Target, a DUF4926 domain-containing protein from Methylobacterium: MVVDSRSPADRAPTGTAFRELDRVRTLAEVIGEDGERVPVGSTGTIVAVWGAGAAFDVEFTRPVEALAAIAPEDLVLVERAGA

Starting binder, a 121-residue nanobody: QVQLVESGGGLVQAGGSLRLSCAASGFISPYNREGWYRQAPGKQRELVAAIFANGYIKYADFVKGRFTISRGNAKNTVYLQMNSLSVEDTAVYYCATYEFSPETGYIQRYWGQGTQVTVSS

The predicted pose of the binder on its target:
Amino acid sequence: MVVDSRSPADRAPTGTAFRELDRVRTLAEVIGEDGERVPVGSTGTIVAVWGAGAAFDVEFTRPVEALAAIAPEDLVLVERAGA
Amino acid sequence: QVQLVESGGGLVQAGGSLRLSCAASGFISPYNREGWYRQAPGKQRELVAAIFANGYIKYADFVKGRFTISRGNAKNTVYLQMNSLSVEDTAVYYCATYEFSPETGYIQRYWGQGTQVTVSS
């Protein structure tokens, strides 16, 4: 059963549940939606949450502008939204 | 299956404005991402603007404040207001929406058929 809640605080699948507008860092190189190569260690902003945290849309702006869908296993939190 | 129908394209003089609409037939989650893309002859399709479930909006750099993406009061409609058009904006404009498939774990993208925008000098 997938629970889609507007209260973001209740899910913690790998120690820290990611939320929309969290700043995150990728643990692997990712390929953006338009073929951009986003280097490992790049930081970006979560702009969508899919499948109750099964995947995240992450927007990167530097050094490469890209949008990529990334699994939570490939992300680490840099800064919690609203902090 | 979601079907998307773009409308509002046409011929316009440089400096003019057009408002594109994208209407969905079928179910669209109120929290999906929607976007506008364009493809000029001989070029790759490129993002113009995207609006996300949380209200975040992204514009391509070439937009330079000239275009505005928005959602209509009816949840199945997305707009692109295009102002200060130039010849370089001539392209087929497509809307896209996204849906997560829990069965596959993938995000499926759906495209419309496109609407032609032609800007004359």
């Amino acid at each position: 059963m997938v629970v889609d809640s507007r209260s973001p605080a209740d899910r913690a699948p790998t120690g820290t549940a990611f939320r929309e507008l969290d700043r995150v860092r990728t643990l692997a190189e990712v390929i953006g939606e338009d073929g951009e190569r986003v280097p490992v260690g790049s930081t970006g902003t979560i702009v969508a949450v899919w499948g109750a945290g099964a995947a995240f849309d992450v927007e990167f702006t530097r050094p490469v502008e890209a949008l990529a869908a990334i699994a939570p296993e490939d992300l680490v939190l840099v800064e919690r939204a609203g902090a | 299956q979601v079907q998307l129908v773009e409308s509002g394209g046409g011929l316009v003089q440089a400096g003019g404005s057009l408002r594109l609409s994208c209407a969905a037939s079928g179910f669209i989650s109120p929290y999906n991402r929607e976007g506008w893309y364009r493809q000029a002859p001989g070029k790759q399709r490129e993002l113009v603007a995207a609006i996300f479930a949380n209200g975040y909006i992204k514009y391509a750099d070439f937009v330079k404040g000239r275009f505005t993406i928005s959602r209509g009061n009816a949840k199945n409609t997305v707009y692109l207001q295009m102002n200060s058009l130039s010849v370089e904006d001539t392209a087929v404009y497509y809307c896209a929406t996204y849906e997560f498939s829990p069965e596959t774990g993938y995000i499926q993208r759906y495209w419309g058929q496109g609407t032609q925008v032609t800007v004359s000098s």

The site on the target combines hydrophobic strand residues, including V47, A48, W50, A54 and L67, with the acids E20, E33, D34, D57, E59 and E65. Numbering runs sequentially along each chain and follows no antibody scheme. All structures and binding effects here are computed, and none has been tested experimentally.

Each design is made from the best one so far, called the template. The first template is the starting nanobody, which has no reliable modeled placement on the target.

## Design 1: K58H

Introducing K58H into the binder decreases its predicted affinity. This CDR2 change trades a long, positive side chain for a shorter, mostly neutral ring. Neither version docks convincingly, so contacts cannot explain the loss, and the template stays.

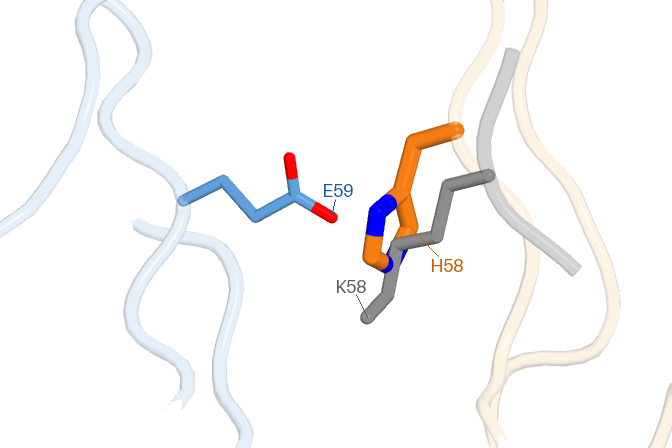
K58H beside target E59, with the old side chain in gray, the new one in orange and the target in blue. The close-ups each come from a single predicted structure, whose polar contacts are dashed; some don't hold up in repeat predictions, and the text doesn't count them.

## Design 2: K58H and F100W

The K58H, F100W variant is predicted to bind more strongly than the template and replaces it. A defined interface appears: binder H58 hydrogen-bonds to target E59 and touches target L67, while W100 in CDR3 rests against target W50, G51 and A54. Since K58H alone loses ground, the larger ring at 100 probably makes the difference, at least alongside H58.

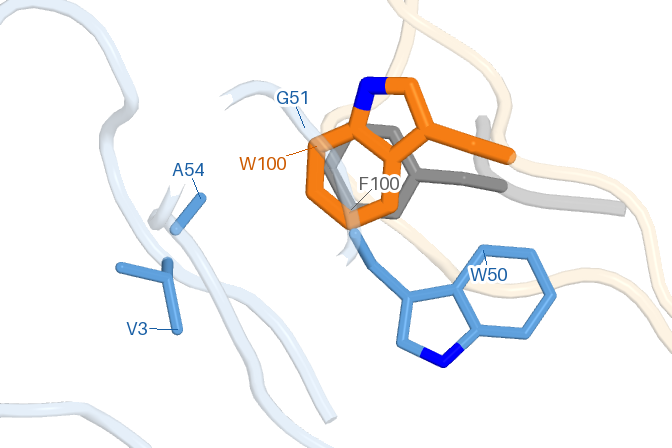
F100W with target V3, W50, G51 and A54.

## Design 3: F52Y

F52Y seems to diminish modeled affinity sharply and is dropped. In the template, F52 in CDR2 lies against target V47, A48, D57 and L67. With tyrosine the binder has no clear placement, suggesting that this interface accommodates the added hydroxyl poorly.

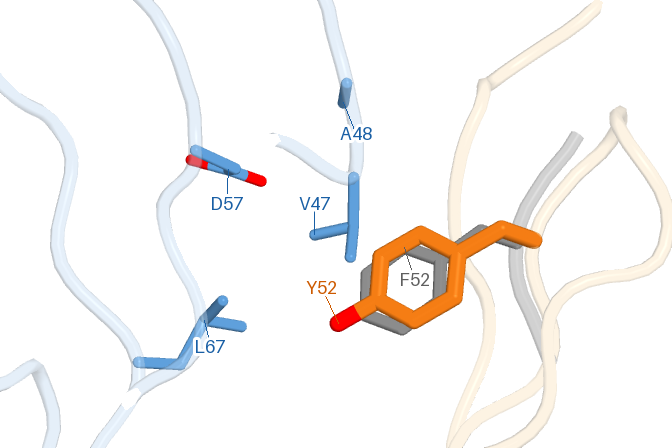
F52Y with target V47, A48, D57 and L67.

## Design 4: Y98S, W100N and R109N

Y98S, W100N and R109N are predicted to render the binder much less potent at binding, so the template stands. These CDR3 changes remove two rings that meet target W50 and an arginine that grazes target E33. Docking becomes uncertain, plausibly through lost aromatic packing, though no single change can be blamed.

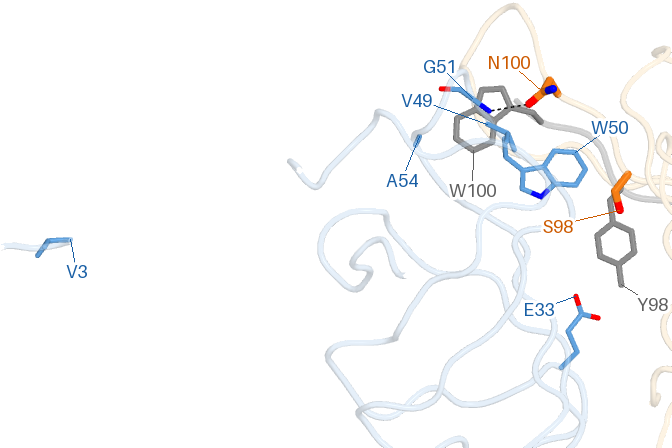
W100N and Y98S with target E33, V49, W50, G51 and A54.

## Design 5: R33M and Y98R

For R33M with Y98R, the predicted binding verdict is unfavorable, and neither is kept. In the template, R33 in CDR1 forms salt bridges with target E33 and D57, and both R33 and Y98 touch target W50. The variant adopts no dependable pose, so the new arginine apparently does not make up for what is removed here.

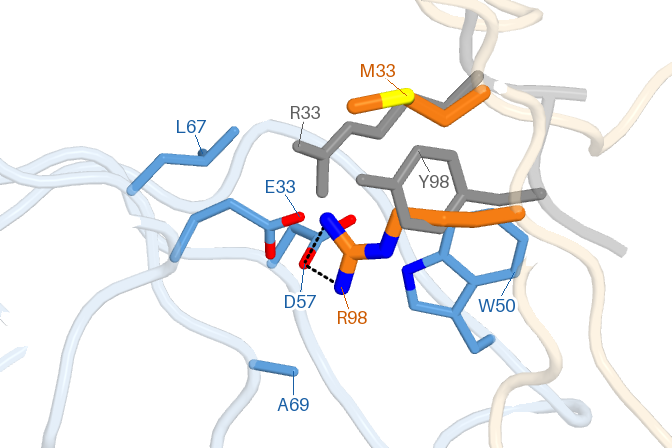
Y98R and R33M with target E33, W50, D57, L67 and A69.

## Design 6: F52G and Y106H

F52G with Y106H is worth a look because it greatly impairs predicted binding. Glycine removes the ring covering target V47, A48 and L67, and the complex is no longer well defined. Binder Y106 in CDR3 has no lasting contact, making position 52 the likelier cause. The template is unchanged.

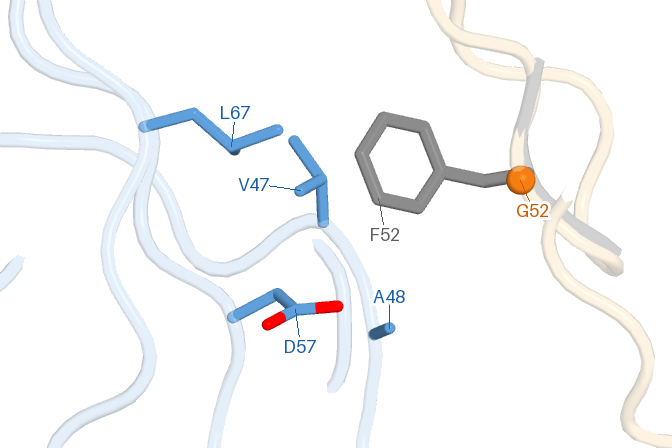
F52G laid onto the earlier design's pose, with target V47, A48, D57 and L67.

## Design 7: R33H, N54L and Y106I

Introducing R33H, N54L and Y106I greatly decreases predicted affinity, and all are discarded. Histidine is a poor substitute in binder R33's salt bridges, and leucine cannot make the hydrogen bond from N54 in CDR2 to target E20. Either loss could explain why the variant finds no settled position.

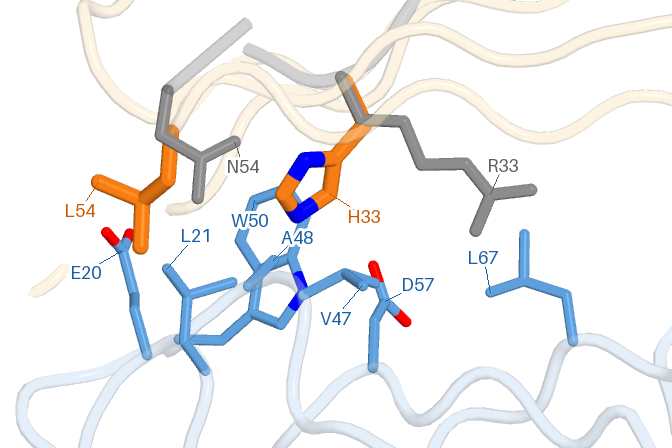
R33H and N54L laid onto the earlier design's pose, with target E20, V47, W50 and D57.

## Design 8: Y31E, F52Y and Y98R

The Y31E, F52Y, Y98R variant is predicted to bind far more strongly and becomes the template. In CDR1, Y31 has no steady contact, whereas E31 meets target W50 and hydrogen-bonds to the backbone of target G51. Binder Y52 stays on target V47 and A48, trades L67 for W50, and hydrogen-bonds to D57. Binder R98 forms a salt bridge with target E33, and binder N54 gains a hydrogen bond to the backbone of target V47.

F52Y loses alone and Y98R loses alongside R33M, so their value appears to depend on their neighbors. None of the three changes can take sole credit.

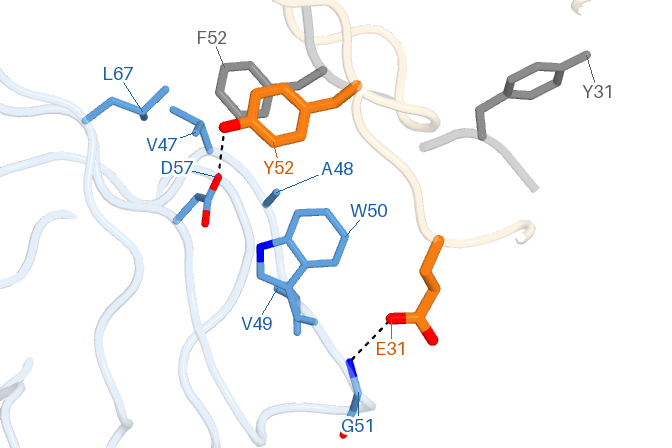
F52Y and Y31E with target V47, A48, W50, G51 and D57.

## Design 9: R33Y

R33Y seems to diminish computed affinity greatly and is not kept. Tyrosine still touches target W50 but gives up the salt bridges to target E33 and D57. Binder R98 picks up target D57, while binder Y52 loses target W50, perhaps because the bulky ring crowds its neighbors.

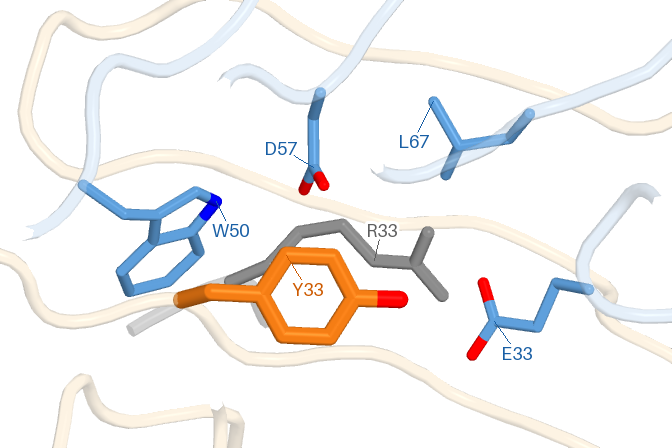
R33Y with target E33, W50, D57 and L67.

## Design 10: N54G

N54G is expected to render the binder far less potent at binding, so N54 stays. The asparagine hydrogen-bonds to target E20 and the backbone of target V47, and without it no convincing complex emerges. Those bonds probably anchor CDR2, though glycine may also loosen the loop.

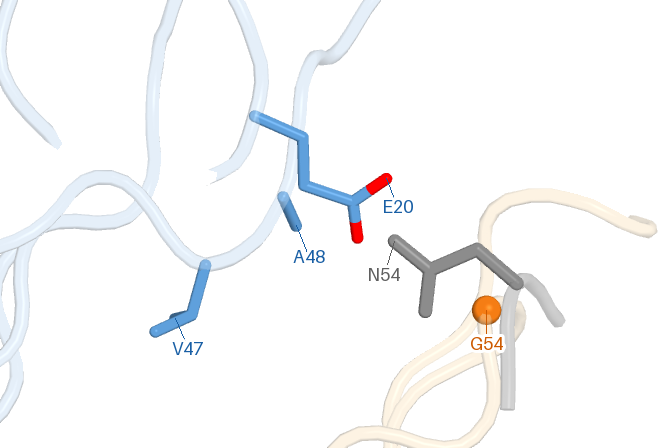
N54G with target E20, V47 and A48.

## Design 11: E99Y and W100V

For E99Y with W100V, the predicted binding verdict is strongly unfavorable, and the template holds. Binder E99 in CDR3 only brushes target W50, whereas W100 covers target W50, G51 and A54. The variant cannot be placed reliably, and valine's much smaller surface is the likelier reason.

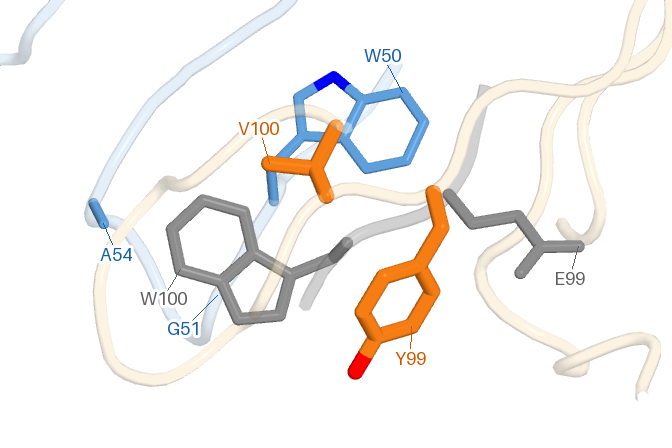
W100V and E99Y laid onto the earlier design's pose, with target W50, G51 and A54.

## Design 12: R33M

R33M is worth a look because it improves predicted binding, giving a new template. Methionine keeps the contact with target W50 and gives up the salt bridges, while binder R98 now pairs with target D57 as well as E33. One arginine may be enough for both acids. The same M33 and R98 lose in design 5, which suggests that they need binder E31, Y52 or both.

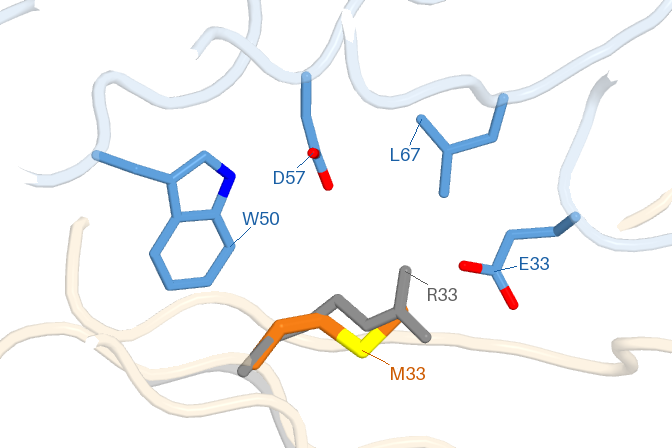
R33M with target E33, W50, D57 and L67.

## Design 13: M33Q

Introducing M33Q leaves predicted affinity about unchanged, and the template keeps methionine. Glutamine is polar but similar in length and flexibility, and it also lies against target W50. Shape seems to matter more here than hydrophobicity.

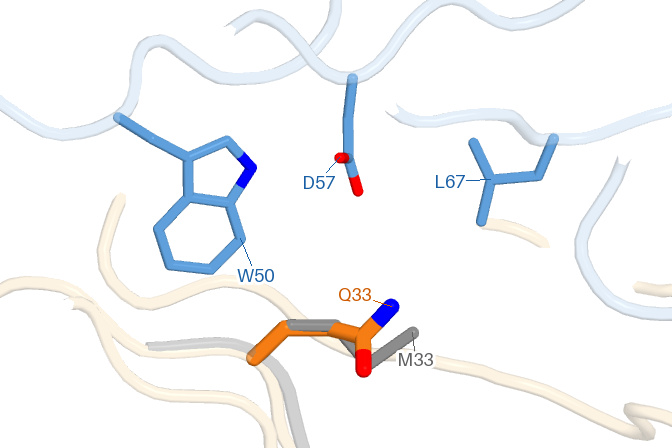
M33Q with target W50, D57 and L67.

## Design 14: N32D and Y56F

The N32D, Y56F variant is predicted to bind far more weakly and is set aside. In CDR2, F56 still contacts target V47 and E59 but lacks tyrosine's hydrogen bond to E59. In CDR1, D32 skims target W50 as N32 does, but adds negative charge near an acidic site. Either change could be responsible.

Other contacts shift too. Binder L47 loses its backbone hydrogen bond to target D34, binder Y52 exchanges target W50 for L67, and binder H58 gains target A66.

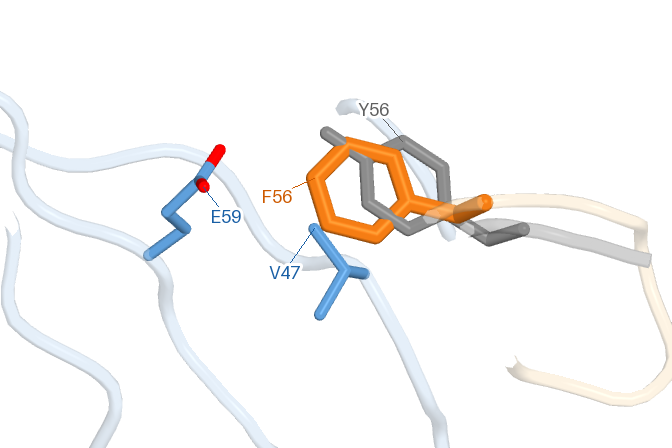
Y56F with target V47 and E59.

## Design 15: A53S and Y106R

A53S with Y106R seems to leave modeled affinity intact, and neither is carried forward. Binder positions 53 in CDR2 and 106 in CDR3 make no persistent target contact before or after, which fits the result.

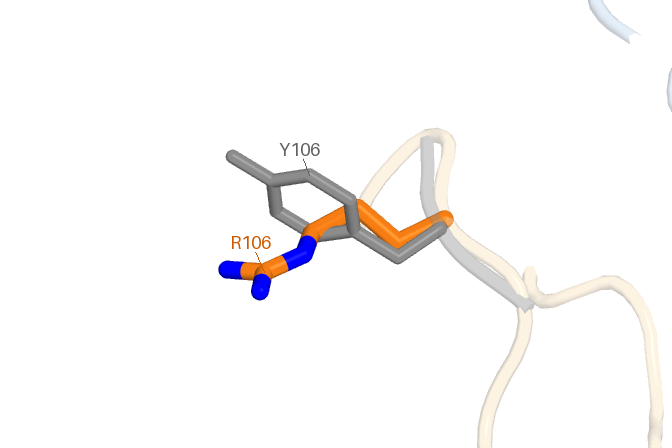
Y106R, with no target residue close enough to be drawn.

## Design 16: M33L

M33L is predicted to render the binder much less potent at binding, so M33 remains. Methionine rests on target W50, while the leucine variant has no clear docking position. Both are hydrophobic, so leucine's shorter, branched shape is the probable obstacle.

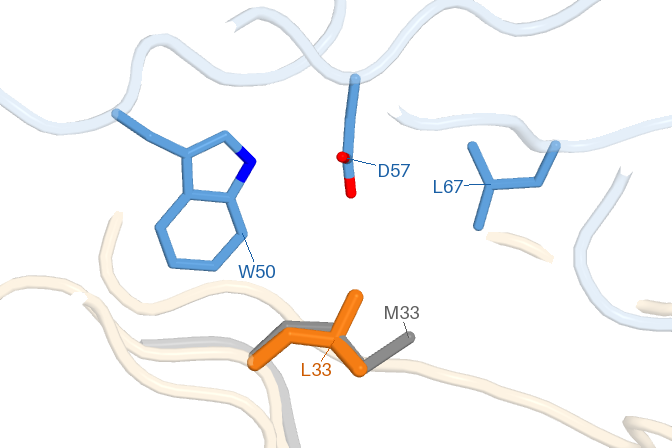
M33L with target W50, D57 and L67.

## Design 17: E34I and Y106R

For E34I with Y106R, the predicted binding verdict is neutral, and the template stays. Neither binder position 34 in CDR1 nor 106 steadily engages the target in either version. Making the binder more positive without forming a contact appears to add little, even against this acidic site.

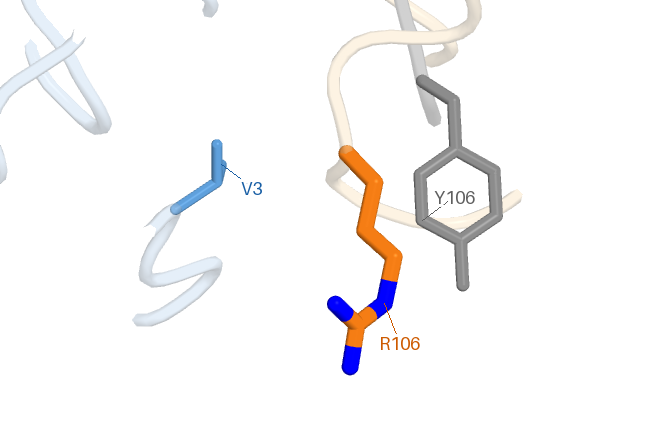
Y106R with target V3.

## The resulting binder

The best design overall is design 12: QVQLVESGGGLVQAGGSLRLSCAASGFISPENMEGWYRQAPGKQRELVAAIYANGYIHYADFVKGRFTISRGNAKNTVYLQMNSLSVEDTAVYYCATREWSPETGYIQRYWGQGTQVTVSS

It carries Y31E, R33M, F52Y, K58H, Y98R and F100W. Its predicted binding is far better than that of the starting nanobody, and its interface is modeled with confidence.

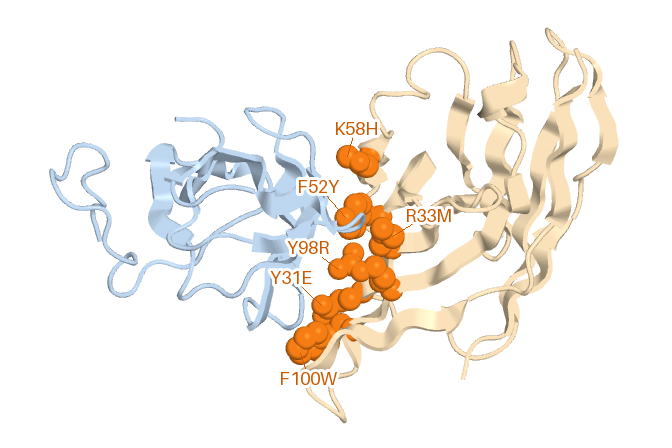
The whole final complex, with the target in pale blue, the binder in pale orange and the side chains that differ from the start as orange spheres.

## What the target wants

The predictions favor a binder that surrounds target W50, here using E31, M33, Y52, R98, W100 and I107. Position 100 does best with a large aromatic. Position 33 suits a long, flexible side chain, with methionine or glutamine preferred once E31, Y52 and R98 are present.

They also favor well-placed partners for the target's acids. Binder R98 bridges target E33 and D57, with binder R109 and framework Y37 also engaging E33. In CDR2, Y52 hydrogen-bonds to target D57, N54 to target E20, and Y56 and H58 to target E59, while the rings cover target V47, A48 and L67. Binder positions 34, 53 and 106 appear tolerant.

The predictions argue against leucine or tyrosine at binder position 33, glycine at 54, and N32D combined with Y56F. Designs that include a small side chain at 52 or 100 also fare poorly. E31, Y52 and R98 are best kept as a set, since Y52 and R98 each appear in losing designs when their partners are absent.